User: The site on this bacterial PqqD family protein mixes greasy side chains on strands and helices with charged groups and exposed backbone. How can a binder cover the oily surface while satisfying its polar neighbors?

Target: MKANDNFILRNIGDIYFILPADRTTFLSAEQMLTINETGAYLWNCLQKDRTLEDLASDLQKYYQIDCETAYEDTKNFLATLQKLHAITA

Starting minibinder: GEEEEEEDEEALKEIIKQLLAFVVDFLIYVEDDDYDKEDLNKIIEKIYKLAEIGFIKEIIDIKEDDDIEEIKKILKKVLKPLFKKYFNDIEIFQ

A model of the two together, with the target as the first chain:
Amino acid sequence: MKANDNFILRNIGDIYFILPADRTTFLSAEQMLTINETGAYLWNCLQKDRTLEDLASDLQKYYQIDCETAYEDTKNFLATLQKLHAITA
Amino acid sequence: GEEEEEEDEEALKEIIKQLLAFVVDFLIYVEDDDYDKEDLNKIIEKIYKLAEIGFIKEIIDIKEDDDIEEIKKILKKVLKPLFKKYFNDIEIFQ
């Protein structure tokens, strides 16, 4: 799994967004995903091809969270990104 | 009735969500040194129109002749509290 080049990460203060790279049309609320700093970390990890296990391991090591929480949070994040077409197989 | 009231509340929520998307668009666009002033004014017009429809015009009190830096200040001030109220962030860390 890898981040889709059609989407970019931006921030305004401490609020992070995943939004379309194409700026030829105005931003629609449906095209935007608001994430926290941890989500931004996982998005940056996805700039290379990663498995769910790779990302959950990255999250667990970078933050002091248990294995089950890291796996479930990563799984839910990836499901949301798939729905937006923000990741590629 | 009750059905009409529930529809109005959901419609208002969607208007405010779209307004916040235009605020994000504006704030990111003006970070570019190379922005087109006419395109910027189109984004401002959309923000203003949605703020009026959403009954939050007092919070987003932007005037036609305000300079860009004043508009940025106003929009950044309202961004975080409105996002907390109307958007569910993905929380990955407790």

Model: That takes matching both shape and chemistry, which mutating the binder can probe. All structures and binding effects here are computed predictions rather than laboratory measurements. Each design is compared with the parent, the best binder up to that point.

User: Binder Leu20, in helix 1, and Asp65, in a loop, make no lasting target contact. Do Leu20Met and Asp65Ser make the association less stable?

Model: No, it is predicted to become more stable, and this design becomes the parent. Neither new residue engages the target, so contacts don't explain the gain.

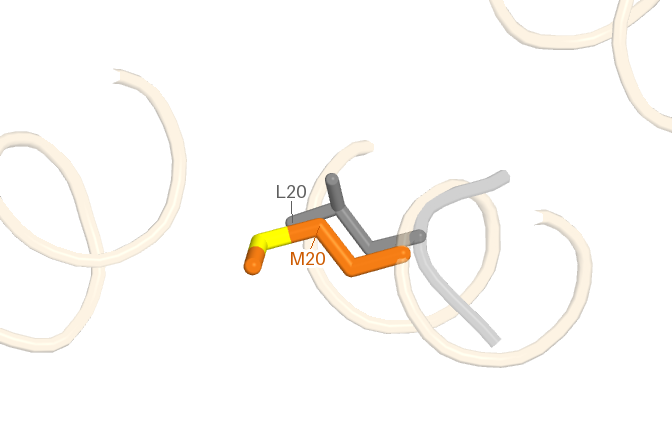
Leu20Met, with the old side chain gray and the new orange; target residues, blue elsewhere, are too distant to appear. These views use one predicted model apiece and draw its polar contacts as dashes; the text follows the consensus of the predictions, so the two can differ.

User: In helix 1, Lys17 grazes target Ala29, while Val24 nestles among target Ile12, Phe17, Leu27 and Met32. What is the effect of Lys17Tyr with Val24Leu?

Model: Negative, strongly so in the prediction, with no reliable binding geometry. Leucine is still greasy but reaches farther than valine and may not fit, though the tyrosine could also contribute.

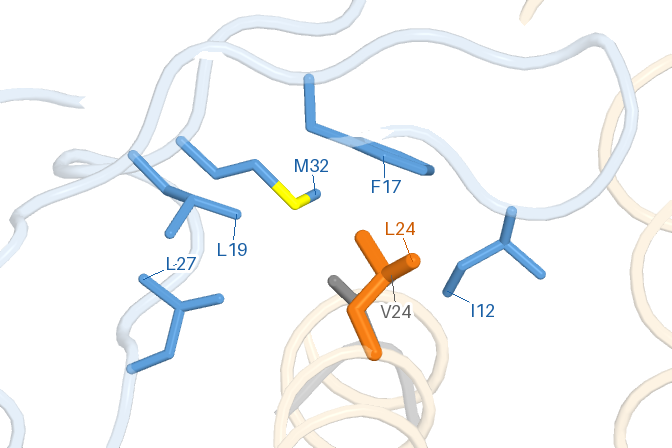
Val24Leu with target Ile12, Phe17, Leu19, Leu27 and Met32.

User: Lys46 in helix 2 rests against target Phe26, and Phe93 in the tail against target Thr38, Leu59 and Asp73. Is the binder improved by Lys46Leu and Phe93Met?

Model: It appears not; predicted binding worsens. Met93 lies against target Tyr63 and Ile65 and hydrogen-bonds through its backbone to target Asp73. Leu46 loses target Phe26, as do binder Lys42 and Ile43. Weaker coverage of that ring, or losing the binder's own aromatic ring, may be the cost.

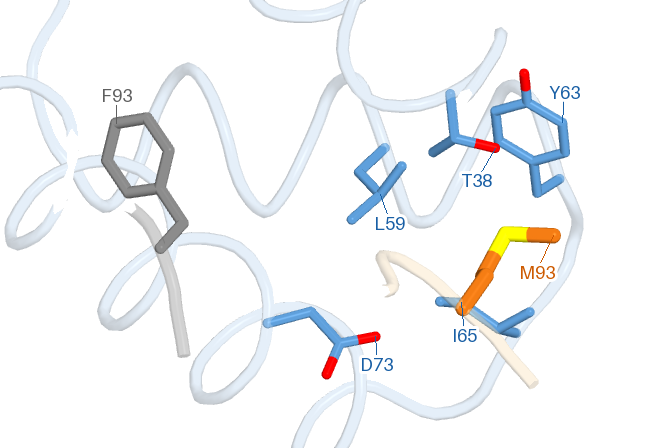
Phe93Met with target Thr38, Leu59, Tyr63, Ile65 and Asp73.

User: Ile43 in helix 2 also touches target Phe26. Does Ile43Pro, together with Phe93Gln at that tail contact, tend to improve or spoil binding?

Model: It is predicted to spoil it badly, leaving the binder's placement uncertain. Proline lacks the backbone hydrogen a helix needs, and glutamine puts a polar amide on a largely greasy surface. Either could be responsible.

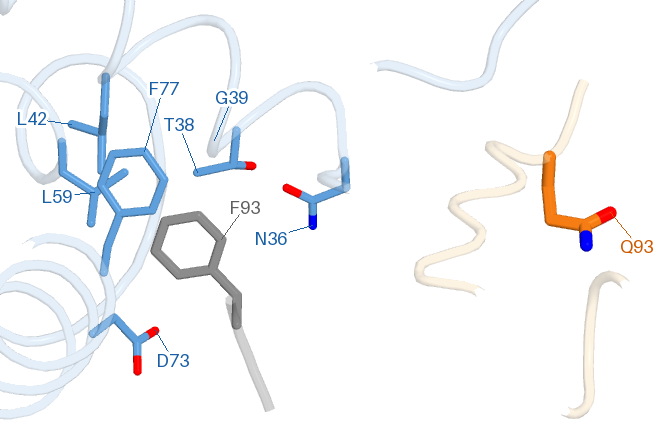
Phe93Gln with target residues including Thr38, Leu42, Leu59 and Phe77.

User: Gln18 in helix 1 hydrogen-bonds to the backbone of target Leu27 and Ala29. Up, down or flat after Gln18Met, plus Val24Lys in the greasy cluster?

Model: Down, steeply, in the prediction, and no dependable complex emerges. Methionine cannot reproduce the amide's hydrogen bonds, and lysine probably pays heavily for bringing a charge among nonpolar side chains.

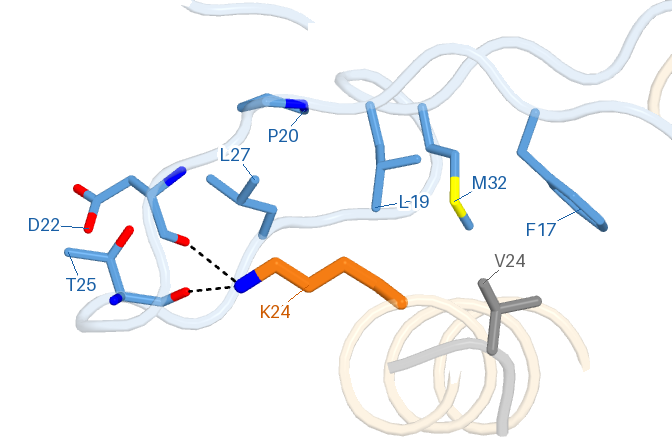
Val24Lys with target residues including Phe17, Leu19, Leu27 and Met32.

User: Leu79 in helix 4 touches target Ile12, while Glu91 in the tail has no regular partner. Are Leu79Ile and Glu91Asn harmful or helpful?

Model: Harmful, by the prediction. Ile79 still meets target Ile12, and Asn91 only brushes target Asn36. These contacts offer no clear explanation.

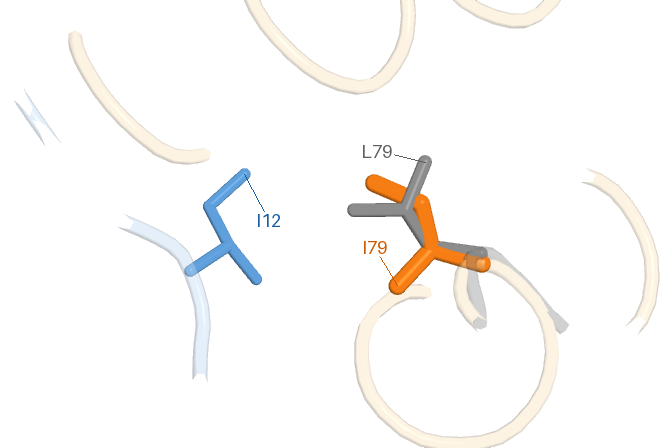
Leu79Ile beside target Ile12.

User: Glu69 in helix 4 has no lasting target contact. Does Glu69Lys, paired with Val24Leu beside target Phe17, make the association less stable?

Model: Yes, it is predicted to be far less stable, with no trustworthy arrangement. Leu24 has now fared badly with different companion mutations, which points toward a poor fit for leucine there.

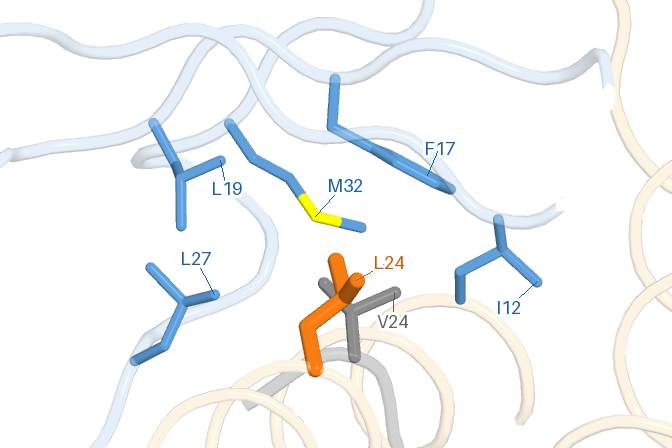
Val24Leu amid target Ile12, Phe17, Leu19, Leu27 and Met32.

User: What is the effect, of Val24Asp in that same cluster, with Glu91Lys at the unpartnered tail position?

Model: Negative. The predicted loss is large, and the binder's position is unresolved. Aspartate is close to valine in size, but pulling its carboxylate out of water onto a greasy surface is probably costly.

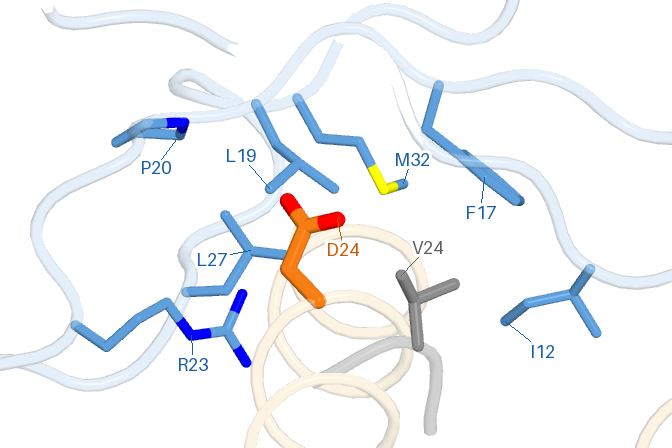
Val24Asp with target residues including Ile12, Phe17, Leu27 and Met32.

User: In helix 1, Ala21 sits against target Leu27 and Ala29. Asp25 forms a salt bridge with target Arg23 and a hydrogen bond to the target's Leu27 backbone. Do Ala21Asp and Asp25Glu improve the binder?

Model: It appears not; predicted binding is much worse, without a credible docking geometry. Aspartate may crowd the space that alanine occupies, while glutamate keeps the charge but may overshoot its partners.

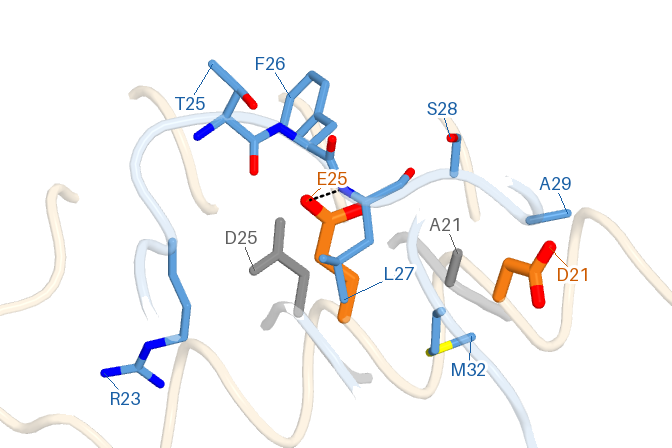
Ala21Asp and Asp25Glu with target residues including Arg23, Leu27 and Ala29.

User: Lys80 in helix 4 pairs with target Asp14 and leans on target Ile15. Does Lys80Gln, with Gln18Leu at the backbone-binding position, tend to improve or spoil binding?

Model: It is expected to spoil it severely, and no placement is convincing. The mutations remove a charge pair and a hydrogen-bonding amide together, so their separate costs are unknown.

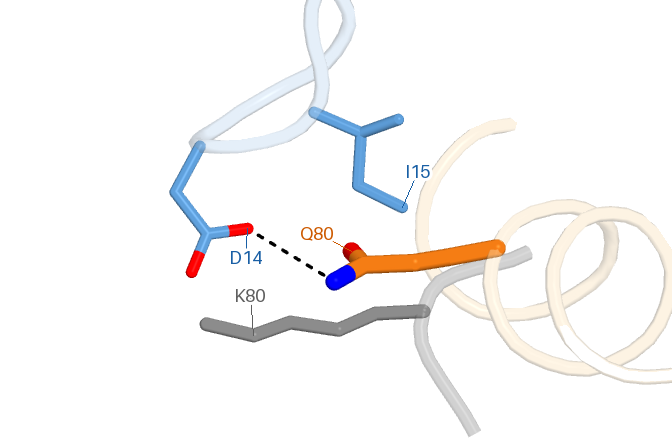
Lys80Gln near target Asp14 and Ile15.

User: Take Val24Ile in the greasy cluster, and Asp25Ala at the salt bridge to target Arg23. Up, down or flat?

Model: Down, as modelled. Ile24 keeps target Ile12, Phe17 and Met32 but loses Leu27. Ala25 touches target Phe26, giving up the salt bridge and hydrogen bond. Those polar losses may explain the decline, while isoleucine, branched like valine, seems less disruptive than leucine.

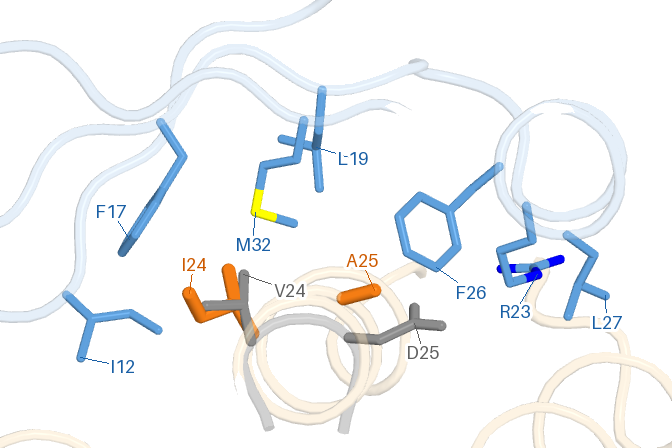
Val24Ile and Asp25Ala with target residues including Phe17, Arg23, Phe26 and Met32.

User: Ile92 in the tail contacts target Phe77. Is Ile92Val, combined with Ala21Arg against target Leu27 and Ala29, harmful or helpful?

Model: Very harmful in the prediction, which settles on no reliable complex. Arginine is probably too bulky for alanine's place, and the shorter valine may leave a gap against the target's helices.

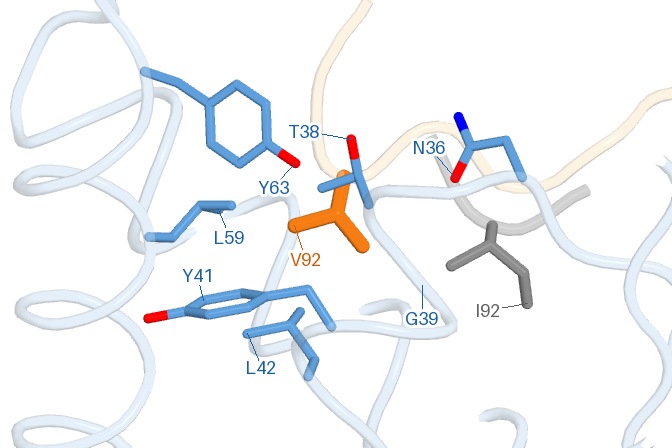
Ile92Val with target residues including Thr38, Leu42 and Leu59.

User: Phe83 in helix 4 touches target Ile15 and Thr34, and Phe93 still meets target Thr38, Leu59 and Asp73. Do Phe83Lys and Phe93Trp make the association less stable?

Model: No, predicted stability rises, making this the parent. Lys83 keeps the same neighbors, plausibly using its hydrocarbon stem while its charge stays in water. Trp93 lies against target Tyr63 and Ile65, with a backbone hydrogen bond to target Asp73. The gain comes despite binder Lys80 losing its salt bridge, and cannot be assigned to either mutation.

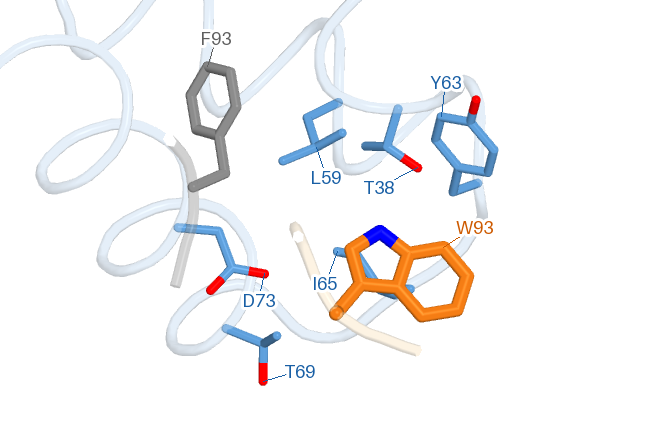
Phe93Trp with target residues including Leu59, Tyr63, Ile65 and Asp73.

User: Lys42 in helix 2 only skims target Phe26. What is the effect of Lys42Arg with Trp93Phe, which reverts the ring beside target Tyr63 and Ile65?

Model: Positive, by the prediction, and this design becomes the parent. Arg42 has no persistent target contact. Phe93 keeps tryptophan's neighbors and adds a backbone hydrogen bond to target Thr38, so the larger ring seems unnecessary. Binder Gln18 loses its hydrogen bonds, but binder Lys17 gains a backbone bond to target Ala29 and a salt bridge to target Glu30, which may help.

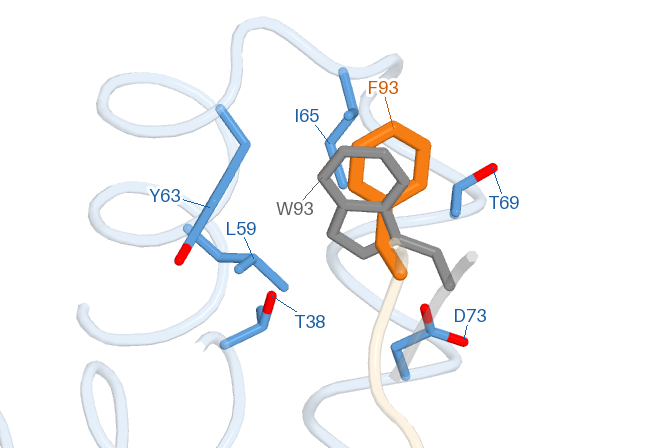
Trp93Phe with target residues including Thr38, Tyr63, Ile65 and Asp73.

User: In helix 1, Lys13 has no steady partner, and Ile28 fits against target Arg10, Ile12 and Leu19. Is the binder improved by Lys13Glu and Ile28Phe?

Model: It appears not; modelled binding weakens. Glu13 stays unengaged, while Phe28 moves to target Ile8, Ala21 and Arg23. Binder Lys17 loses its backbone bond and salt bridge, suggesting that the ring displaces the helix.

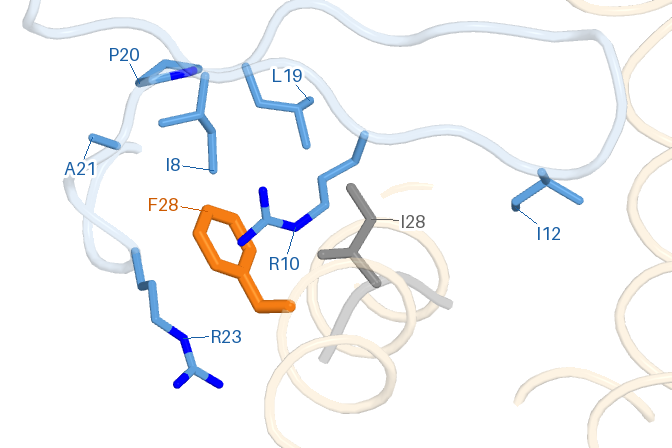
Ile28Phe with target residues including Ile8, Arg10, Ile12, Ala21 and Arg23.

User: Does Ile28Phe tend to improve or spoil binding alongside Lys83His, where the lysine touches target Ile15 and Thr34?

Model: It is predicted to spoil it greatly. Phe28 keeps isoleucine's neighbors and adds target Asn11 and Phe17, but His83 loses target Thr34, and the Lys17 backbone bond to the target disappears again. Extra contacts need not mean better fit: the ring may be too large, and histidine may add to the loss.

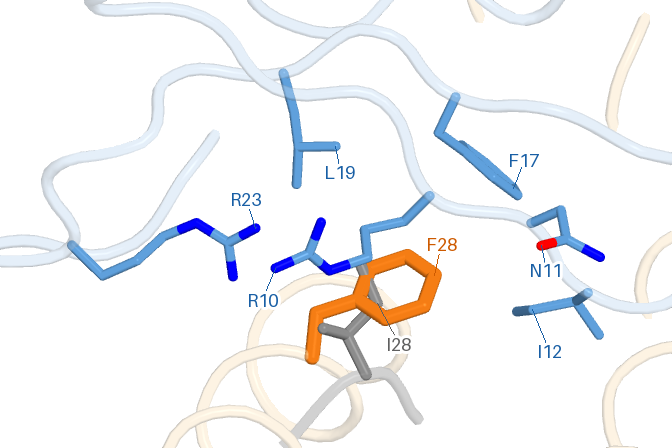
Ile28Phe with target residues including Arg10, Asn11, Ile12, Phe17 and Leu19.

User: Val24 now touches target Ile12, Phe17 and Met32, while Lys57 in helix 3 has no lasting target contact. Up, down or flat after Val24Ala and Lys57Ser?

Model: Down sharply, as computed. Ala24 retains only target Phe17, Ser57 stays unengaged, and the binder shifts, losing the backbone bond and salt bridge of its Lys17. Alanine probably underfills the space that valine occupies.

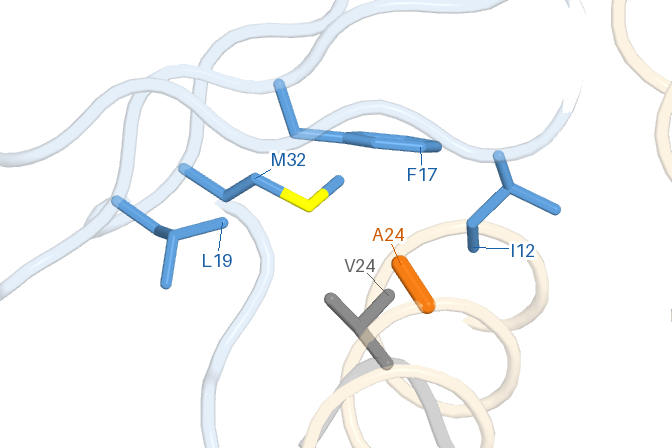
Val24Ala with target Ile12, Phe17, Leu19 and Met32.

User: In helix 1, Ala21 lies against target Leu27 and Ser28, and Phe22 against target Leu27. Are Ala21Glu and Phe22Leu harmful or helpful?

Model: Harmful, with a large predicted loss. Glu21 hydrogen-bonds to the backbone of target Ala29 but comes near target Glu30, and Leu22 loses steady contact. Repulsion may contribute, although arginine also fares poorly at position 21, making size the likelier common problem.

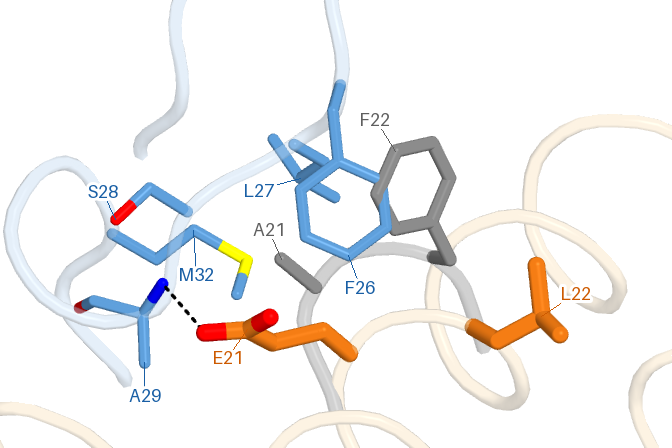
Ala21Glu and Phe22Leu with target Phe26, Leu27, Ser28, Ala29 and Met32.

User: Which design is best overall, and what does this target want?

Model: The best carries Leu20Met, Lys42Arg, Asp65Ser and Phe83Lys, and is predicted to bind far better than the start, with a confidently modelled interface.

Its sequence: GEEEEEEDEEALKEIIKQLMAFVVDFLIYVEDDDYDKEDLNRIIEKIYKLAEIGFIKEIIDIKESDDIEEIKKILKKVLKPLKKKYFNDIEIFQ

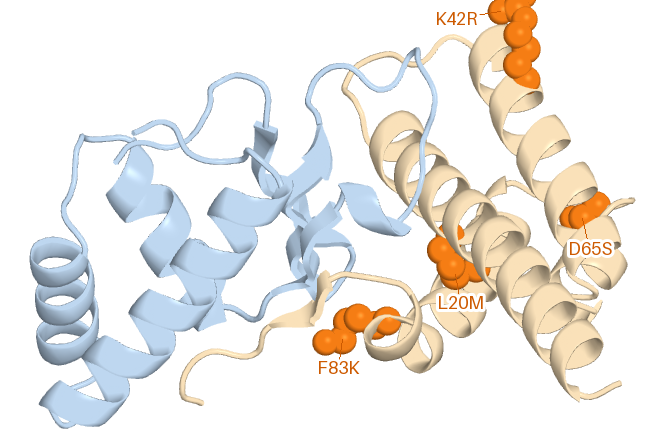
The final complex, with the target pale blue, the binder pale orange and side chains differing from the start as orange spheres.

The predictions favor a closely fitted helix 1: tiny Ala21 against the target's loop, and branched, nonpolar Val24 and Ile28 against its strands. Around these, binder Asp25 pairs with target Arg23, and binder Lys17 with target Glu30. In helix 4, position 83 accommodates lysine beside target Ile15 and Thr34.

The binder's tail supplies the other anchor. Asn88 and Ile90 pair backbone to backbone with the target strand bearing Met32 and Thr34, Ile92 fits among target Leu42, Leu59 and Phe77, and an aromatic residue at 93 covers target Tyr63 and Ile65.

Since mutations come in pairs, individual preferences remain inferences. Still, the predictions favor avoiding larger or charged residues at binder position 21, charge or a size change at 24, phenylalanine at 28, and proline in helix 2.